# Mutating a minibinder against an NlpC/P60 domain

The target is an NlpC/P60 domain-containing protein from Alcaligenaceae.

Target sequence: MHRSLKYMAAIGATSLLLAGCASRGPVAKVPASYSSPSISETYRDPVLERALTLTGTPYRYGGSTPDGMDCSGFVSYVFNESAGFRFPHNTAMIAKLSKPISRSDLKAGDFVFFNTFKPYSHMGIYIGNNEFVHAPSSRNNGKVRVDSLDSRYFAERFEDARTAFQ

Starting binder: MTDEELERIAEKQLAQFRARNGGLPLTEDNMPAVFLAVMLEVLDRGEDPSDYEDKAAAILYRLKREQ

Predicted structure:
């Protein structure tokens, strides 16, 4: 199910796929220095463990360190630290670099993307049991936290699942 | 909730966002983050965010124009 594009049409062309927790700059092109990942399945457990240890890290727009993170900064940090792959700090670019999978094929470490404002405006890391860890901007407790893919809010705004693993 | 309550939520969430981010103004690039914060507060108050998304977006775009 796709959310209405009315919001995005009112924004204009410059707000395309760059919008996300950490999106910056112009049109979302993947810089030539970024290649698609081909990360060994053996890194799934390290990625999962790192992501969960960051629970409680404060939200910070444009952040990608334990001092504060946004949704794509969180993913970039986790993968750099646990698997040696540095994703760009941009939700839509991470989606372009990852391979689509069916939701039923989700495994720990895979990505879940949401249309919370426009396509690919939010993301998290799947951790099993229909749950994901992410860094939302939120009232009072904007921080890395676990939420359910079955929660009404996120279930209704699910975009797709993708993987960085082989 | 009323339109006035939703406007108060949006103004509060934008103010908190700015305070956490060095006074950063509302922009096209950070709109999704502020919008998510508003919708999660709507949810926290027991309301259905789907009923308020159009109004919340309109409020945030107005606040962006007025800043």

All structures and binding effects here are computed predictions, not experimental measurements.

## E28Q/P32Q

The starting binder is the incumbent, the best design so far. Its Glu28 rests against target Ser15, and its Pro32 against target Phe117. Is E28Q/P32Q bad news for binding?

Prediction: Yes, binding suffers badly. The design has no reliable placement on the target. Glutamine may be a poor substitute for a rigid, nonpolar proline beside an aromatic ring, though either mutation could be responsible.

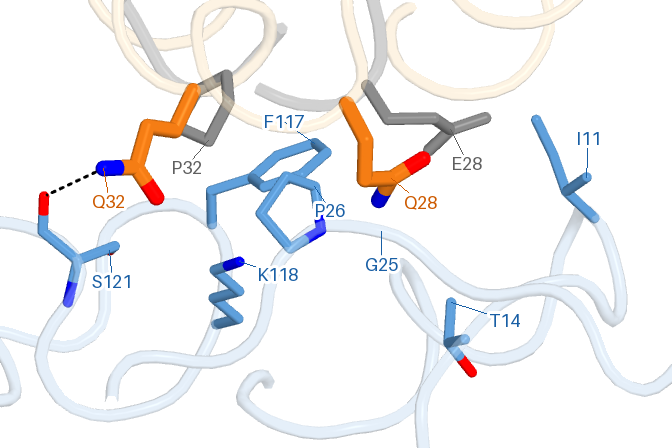
E28Q/P32Q near target Ile11, Thr14 and Phe117, with old side chains gray, new ones orange and target residues blue. Throughout, dashed lines are the polar contacts of just the one model drawn; the text follows the consensus of the predictions, so the two can differ.

## K12Y/Q13L/F17R/D54L

Binder Lys12 has no consistent partner, Gln13 grazes target Ser138 and Arg139, and Phe17 meets target Tyr61. Binder Asp54 forms a salt bridge with target Lys6 and hydrogen bonds with Tyr7. Can you order K12Y/Q13L/F17R/D54L without worrying about losing binding?

Prediction: No, binding likely drops sharply. No convincing complex emerges. Giving up an aromatic contact and a salt bridge together could explain it.

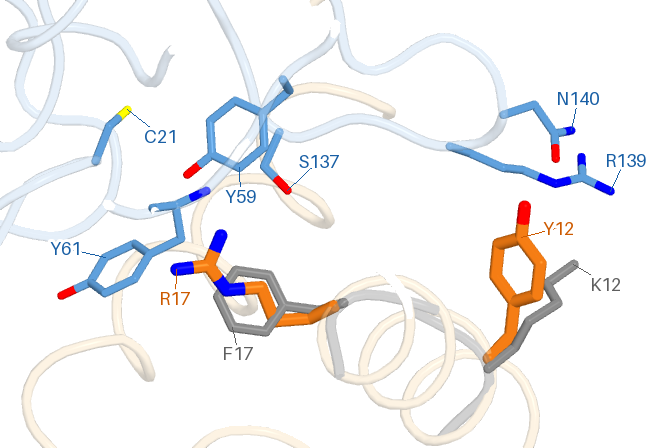
K12Y and F17R, laid onto the incumbent's pose, near target Tyr59, Tyr61 and Arg139.

## E28P/M31K

Binder Glu28 touches target Ser15, and binder Met31 lies against target Phe117. Does E28P/M31K improve binding?

Prediction: No, it makes binding much worse. The binder's position becomes uncertain. Lysine brings charge to a nonpolar contact and proline constrains the loop, and either might be costly.

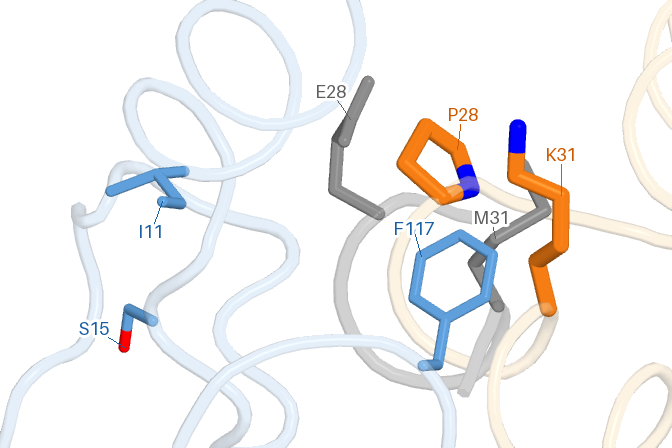
E28P/M31K near target Ile11, Ser15 and Phe117.

## N30E

Asn30, in the binder's second helix, sits against target Tyr61. Is N30E bad news for binding?

Prediction: Yes, very bad news. This mutation alone leaves no dependable binding mode, suggesting that a longer, charged side chain fits poorly beside the tyrosine.

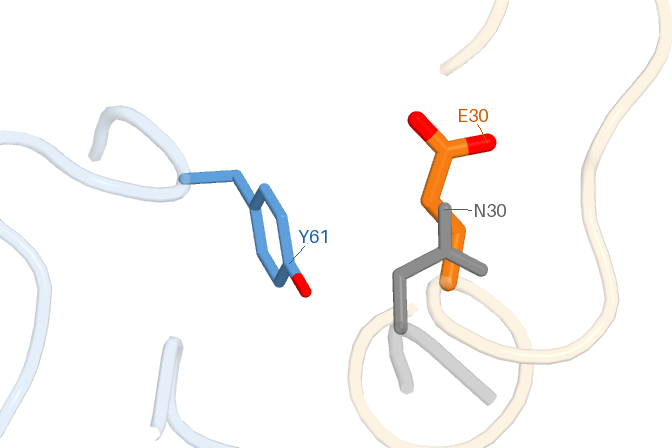
N30E beside target Tyr61.

## N30K/Y61F

Binder Asn30 contacts target Tyr61, while the binder's own Tyr61, in its third helix, contacts target Ile11 and Phe117. Is N30K/Y61F safe to order?

Prediction: No, expect a large loss of binding. Again the complex is poorly defined. Both long, charged replacements for Asn30 fare badly, although here the hydroxyl removed from binder Tyr61 could also matter.

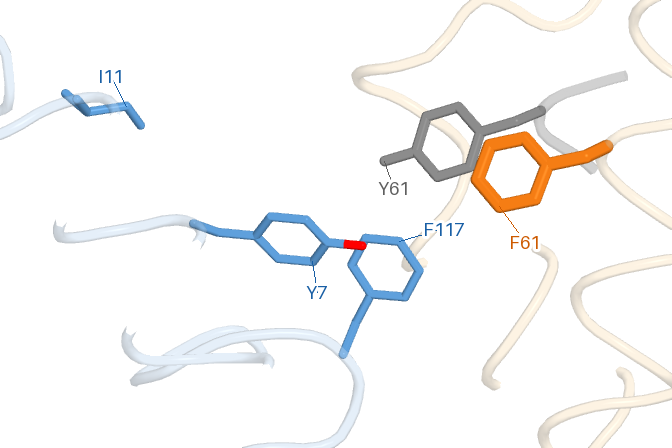
Binder Y61F near target Tyr7, Ile11 and Phe117.

## L40H

Leu40, in the binder's second helix, nestles against target Ser138 and Tyr153. Does L40H strengthen binding?

Prediction: No, it weakens binding greatly. The design finds no settled position. A flat, polar imidazole probably cannot fill this spot as leucine's nonpolar branches do.

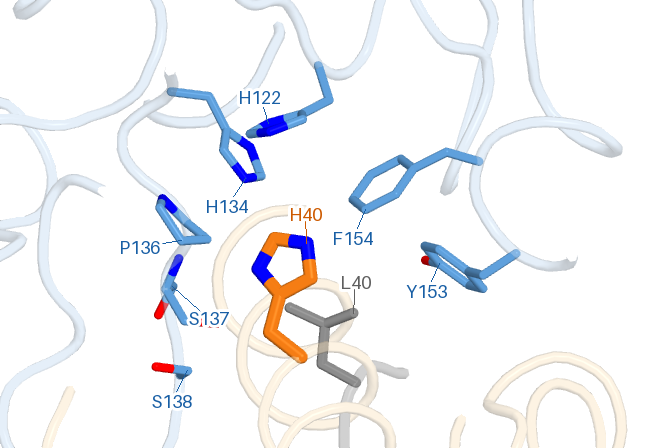
L40H among target His122, Pro136, Ser138, Tyr153 and Phe154.

## R20Q/L43F

Binder Arg20 only brushes target Arg60 and Asn141, and binder Leu43 only brushes target Arg152 and Tyr153. Is R20Q/L43F bad news for binding?

Prediction: No, good news: binding rises, and this design becomes the incumbent. Gln20 hydrogen bonds to the backbone of target Tyr59 and Gly142 and lies against Tyr59 and Asn141. Binder Phe43 settles against target Arg152 and Tyr153, while binder Asn21 loses its packing with target Tyr61. Two marginal contacts become substantial ones, and either could account for the gain.

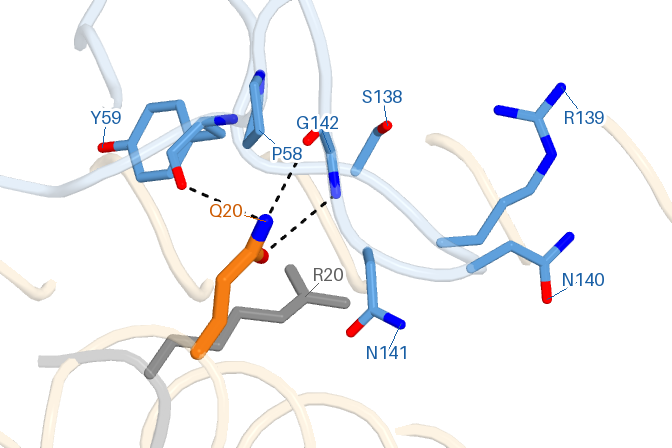
R20Q beside target Tyr59, Asn141 and Gly142.

## F17Y/A37N/L40I/E41A

Binder Phe17 touches target Tyr61. Binder Ala37 sits against target Ser137 and Ser138, with a backbone-to-backbone hydrogen bond to Ser137. Binder Leu40 meets target Ser138, Tyr153 and Phe154, and binder Glu41 meets target Arg139. Can you order F17Y/A37N/L40I/E41A without risking binding?

Prediction: No, binding likely falls steeply. No trustworthy arrangement appears. With the backbones so close, asparagine may be too large for position 37, but the other mutations are suspects too.

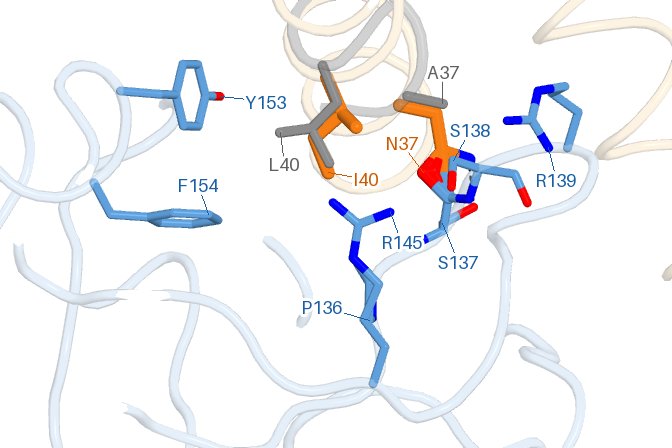
A37N and L40I near target Ser137, Ser138, Tyr153 and Phe154.

## A33T

Ala33, in the binder's second helix, lightly touches target Tyr59 and Ser137. Does A33T improve binding?

Prediction: No, it makes binding far worse. The binder can no longer be placed with confidence. Threonine branches right next to the backbone, which may crowd the site or strain the helix.

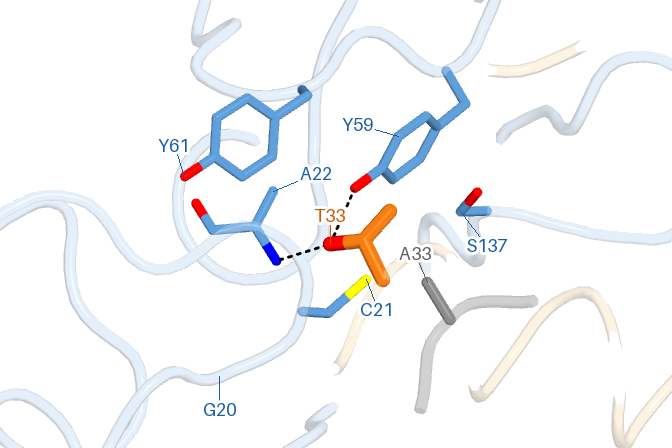
A33T near target Tyr59, Tyr61 and Ser137.

## Q13R/M31I/A33D/P49A

Binder Gln13, Met31 and Pro49 rest against target Arg139, Phe117 and Tyr153, respectively, and binder Ala33 skims target Tyr59 and Ser137. Is Q13R/M31I/A33D/P49A bad news for binding?

Prediction: No, binding improves, giving a new incumbent. Arg13, Ile31 and Ala49 keep their predecessors' partners. Asp33 hydrogen bonds to target Tyr59 and fits against Tyr59 and Tyr61, despite the like charge of target Asp70 nearby.

Binder Phe17 also reaches target Tyr59, Gln20 bonds to the backbone of target Asn141, and Asn21 regains its packing with target Tyr61. A firmer hold around these tyrosines plausibly helps, though no single mutation can take the credit.

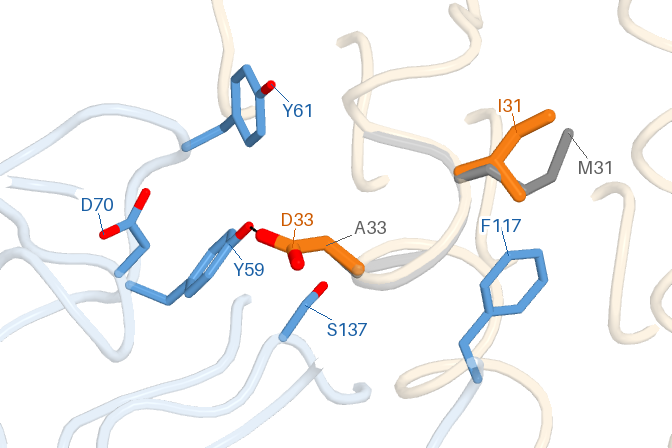
M31I and A33D with target Tyr59, Tyr61, Asp70 and Phe117.

## E53V/Y61L

Binder Glu53 forms a salt bridge with target Arg157, and binder Tyr61 leans on target Phe117. Can you order E53V/Y61L and count on keeping binding?

Prediction: No, binding likely drops a long way. Val53 only grazes target Tyr153 and Arg157, and Leu61 has no lasting partner. Binder Gln20 lets go of target Tyr59, and Asn21 stops packing against target Tyr61. New contacts with target Ser121, Pro136 and Ser151 apparently cannot offset these losses.

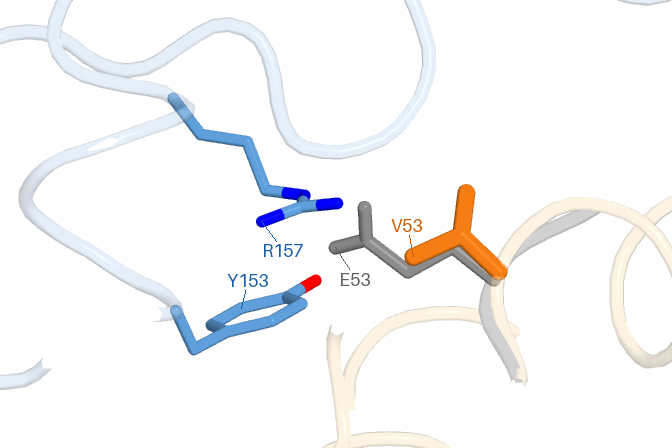
E53V near target Tyr153 and Arg157, with the incumbent laid onto the new pose.

## Q20L/A37K/F43V/A49V

Binder Gln20 bonds to the backbone of target Tyr59 and Asn141, and binder Ala37 hugs target Ser137 and Ser138. Binder Phe43 and Ala49 share target Tyr153, with Phe43 also touching Arg152. Does Q20L/A37K/F43V/A49V improve binding?

Prediction: No, binding is much weaker. The modelled complex is unreliable. Leucine's side chain cannot make glutamine's hydrogen bonds, and lysine may overfill position 37, though the causes cannot be separated.

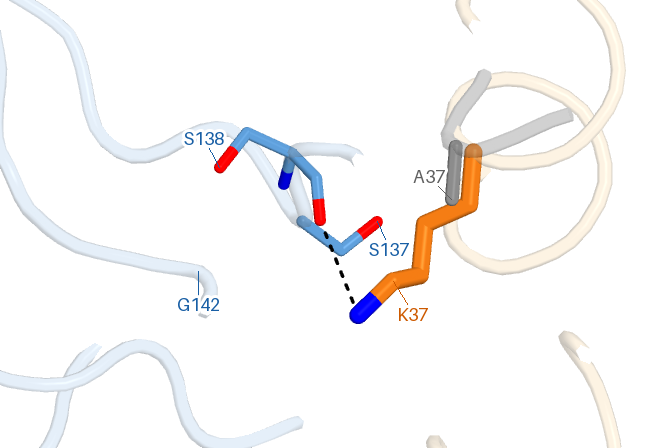
A37K near target Ser137, Ser138 and Gly142.

## D33F/M39F/D44Q/S50H

Binder Asp33 hydrogen bonds to target Tyr59, and Met39 touches target Tyr153. Binder Asp44 pairs with target Arg139, and Ser50 hydrogen bonds to target Glu156 and Arg157. Is D33F/M39F/D44Q/S50H bad news for binding?

Prediction: Yes, binding suffers heavily. No clear docking remains, perhaps because three polar interactions are disturbed at once while bulky rings are added.

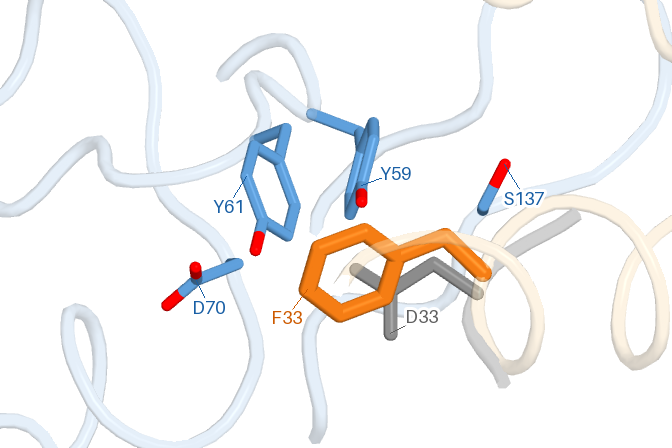
D33F, laid onto the incumbent's pose, near target Tyr59, Tyr61 and Asp70.

## F17K/D33H/L36I/F43M

Binder Phe17 and Asp33 both contact target Tyr59 and Tyr61. Binder Leu36 sits among target Thr116, His122, Pro136 and Tyr153, and binder Phe43 meets target Arg152 and Tyr153. Is F17K/D33H/L36I/F43M safe to order?

Prediction: No, expect far weaker binding. Where the binder sits is left in doubt. Removing the ring at position 17 or reshaping the well-surrounded leucine could each do harm, as could the other mutations.

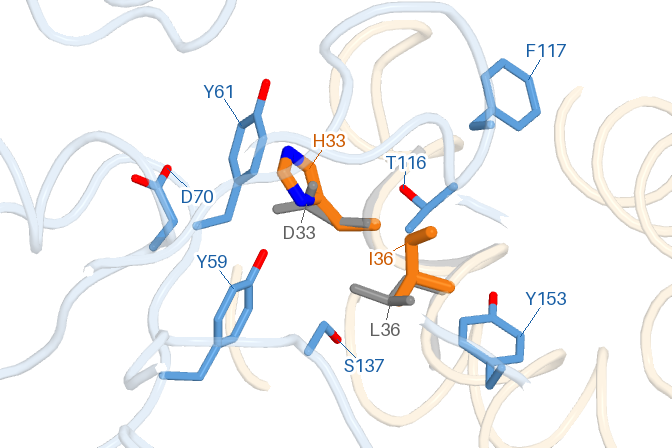
D33H and L36I, laid onto the incumbent's pose, near target Tyr59, Tyr61, Thr116 and Tyr153.

## Q20R/D33A/F43E/A49P

Binder Gln20 and Asp33 both hydrogen bond to target Tyr59, with Gln20 also bonding to Asn141. Binder Phe43 touches target Arg152 and Tyr153, and binder Ala49 touches that same tyrosine. Does Q20R/D33A/F43E/A49P improve binding?

Prediction: No, it makes binding far worse. Arg20 holds only target Asn141, Ala33 makes glancing contacts, and binder Phe17 loses target Tyr59. Glu43 bonds to the backbone of target Tyr153 but misses Arg152, while Pro49 keeps the tyrosine contact. The loosened hold on target Tyr59 is a plausible cause.

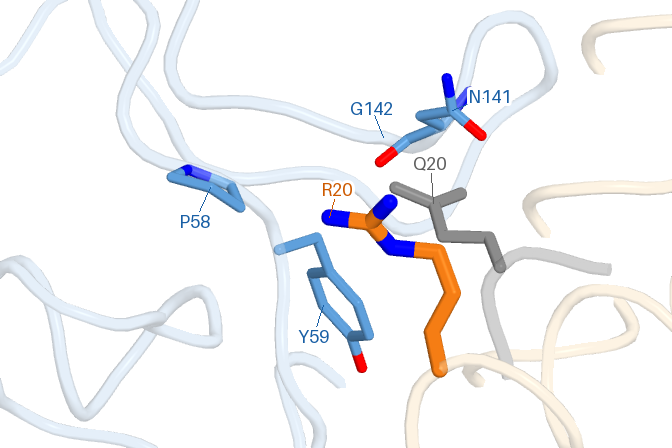
Q20R near target Tyr59, Asn141 and Gly142.

## D29F/E53W

Binder Asp29, in a loop, hydrogen bonds through its backbone to target Tyr61, and binder Glu53 pairs with target Arg157. Is D29F/E53W bad news for binding?

Prediction: Yes, binding declines. Phe29 keeps the backbone bond and adds contact with target Pro26, while Trp53 turns to target Phe117. The extra packing seems not to repay the lost salt bridge, although neither mutation is tested alone.

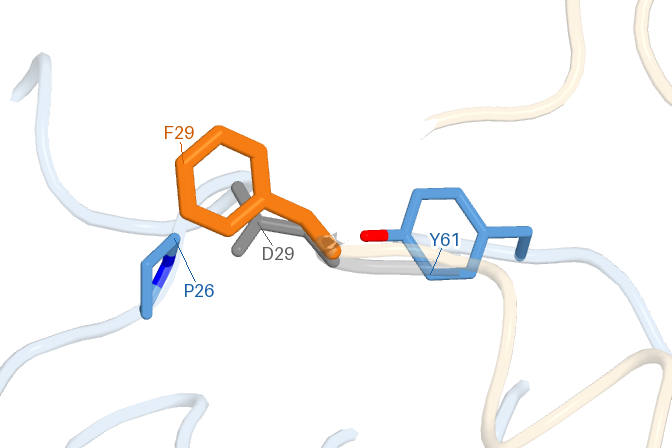
D29F with target Pro26 and Tyr61.

## D44E

Asp44, in the binder's second helix, lies against target Arg139 and forms a salt bridge with it. Can you order D44E without worrying about losing binding?

Prediction: Yes, binding should hold about steady, and the incumbent stays. The longer Glu44 bridges to both target Arg139 and Arg145, while binder Gln20 loses its packing with target Tyr59. Either acid seems to serve, and the extra bridge brings no clear gain.

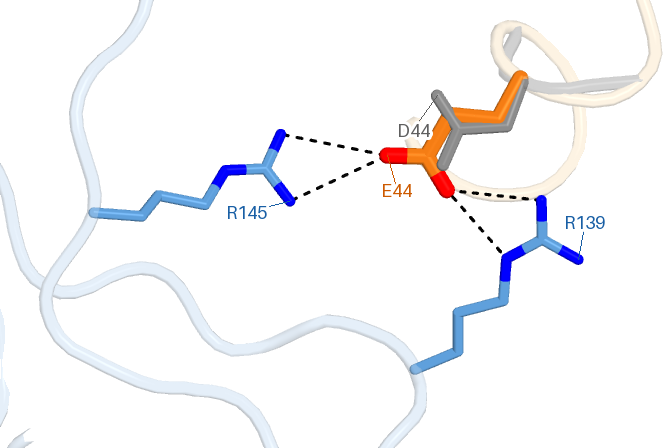
D44E with target Arg139 and Arg145, the incumbent laid onto the new pose.

## D33Q/A49V

Binder Asp33 sits against target Tyr59 and Tyr61, hydrogen bonding to the former, and binder Ala49 touches target Tyr153. Does D33Q/A49V improve binding?

Prediction: No, binding is far poorer. The design lacks a credible binding position. Glutamine removes the charge clash with target Asp70 but may be too long here, and valine may crowd target Tyr153.

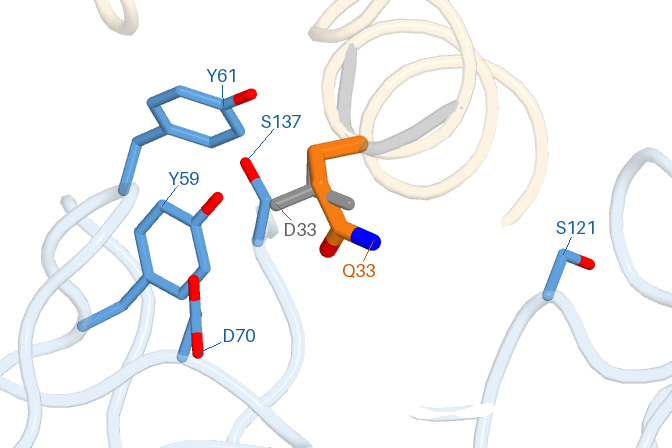
D33Q, laid onto the incumbent's pose, near target Tyr59, Tyr61 and Asp70.

## F43D

Binder Phe43 lies against target Arg152 and Tyr153. Is F43D bad news for binding?

Prediction: No, good news: binding rises, and this design becomes the incumbent. Asp43 forms a salt bridge with target Arg152 and still touches Tyr153, though binder Gln20 loses its packing with target Tyr59. Pairing with the arginine's charge appears more useful than covering it with a ring. The earlier Glu43, tried alongside other mutations, made no such bridge.

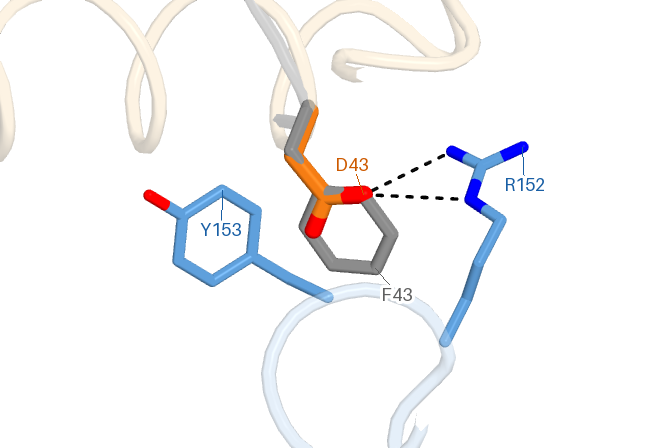
F43D with target Arg152 and Tyr153, the previous incumbent laid onto the new pose.

## What this target wants from a binder

The best design carries Q13R/R20Q/M31I/A33D/L43D/P49A. It has a confidently modelled interface and is predicted to bind far better than the starting binder.

Final binder: MTDEELERIAEKRLAQFRAQNGGLPLTEDNIPDVFLAVMLEVDDRGEDASDYEDKAAAILYRLKREQ

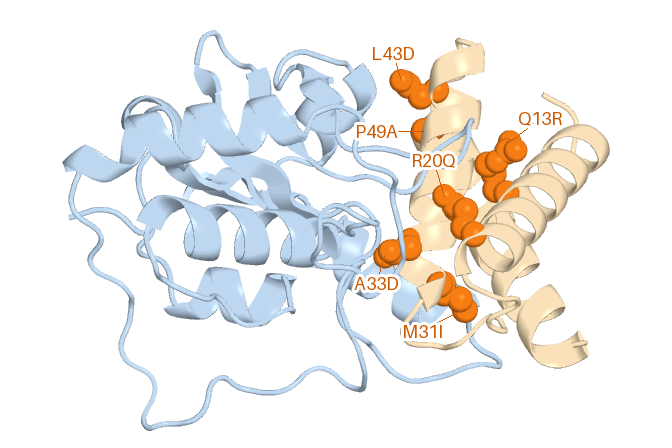
The whole final complex, with the target pale blue, the binder pale orange and side chains that differ from the start as orange spheres.

The predictions favor a nonpolar core on the binder's second helix. Ile31, Pro32 and Phe35 cover target Phe117, helped by binder Tyr61 from the third helix. Binder Leu36, Met39 and Leu40 gather around target Tyr153, and a small Ala37 lets the binder's backbone approach target Ser137.

Around target Tyr59 and Tyr61, they favor an aromatic Phe17 and short, polar Asn30 and Asp33, with binder Gln20 bonding to the backbone of target Asn141. At the edges they favor acids facing the target's positive charges: Asp43 for Arg152, aspartate or glutamate at 44 for Arg139, Glu53 for Arg157 and Arg3, and Asp54 for Lys6.

The clearest things to avoid are N30E, A33T and L40H, each predicted to be very damaging alone. Larger side chains at binder positions 33 and 37, valine at 49, and loss of Phe17 or Glu53 also look unfavorable, though that evidence comes from designs with several mutations.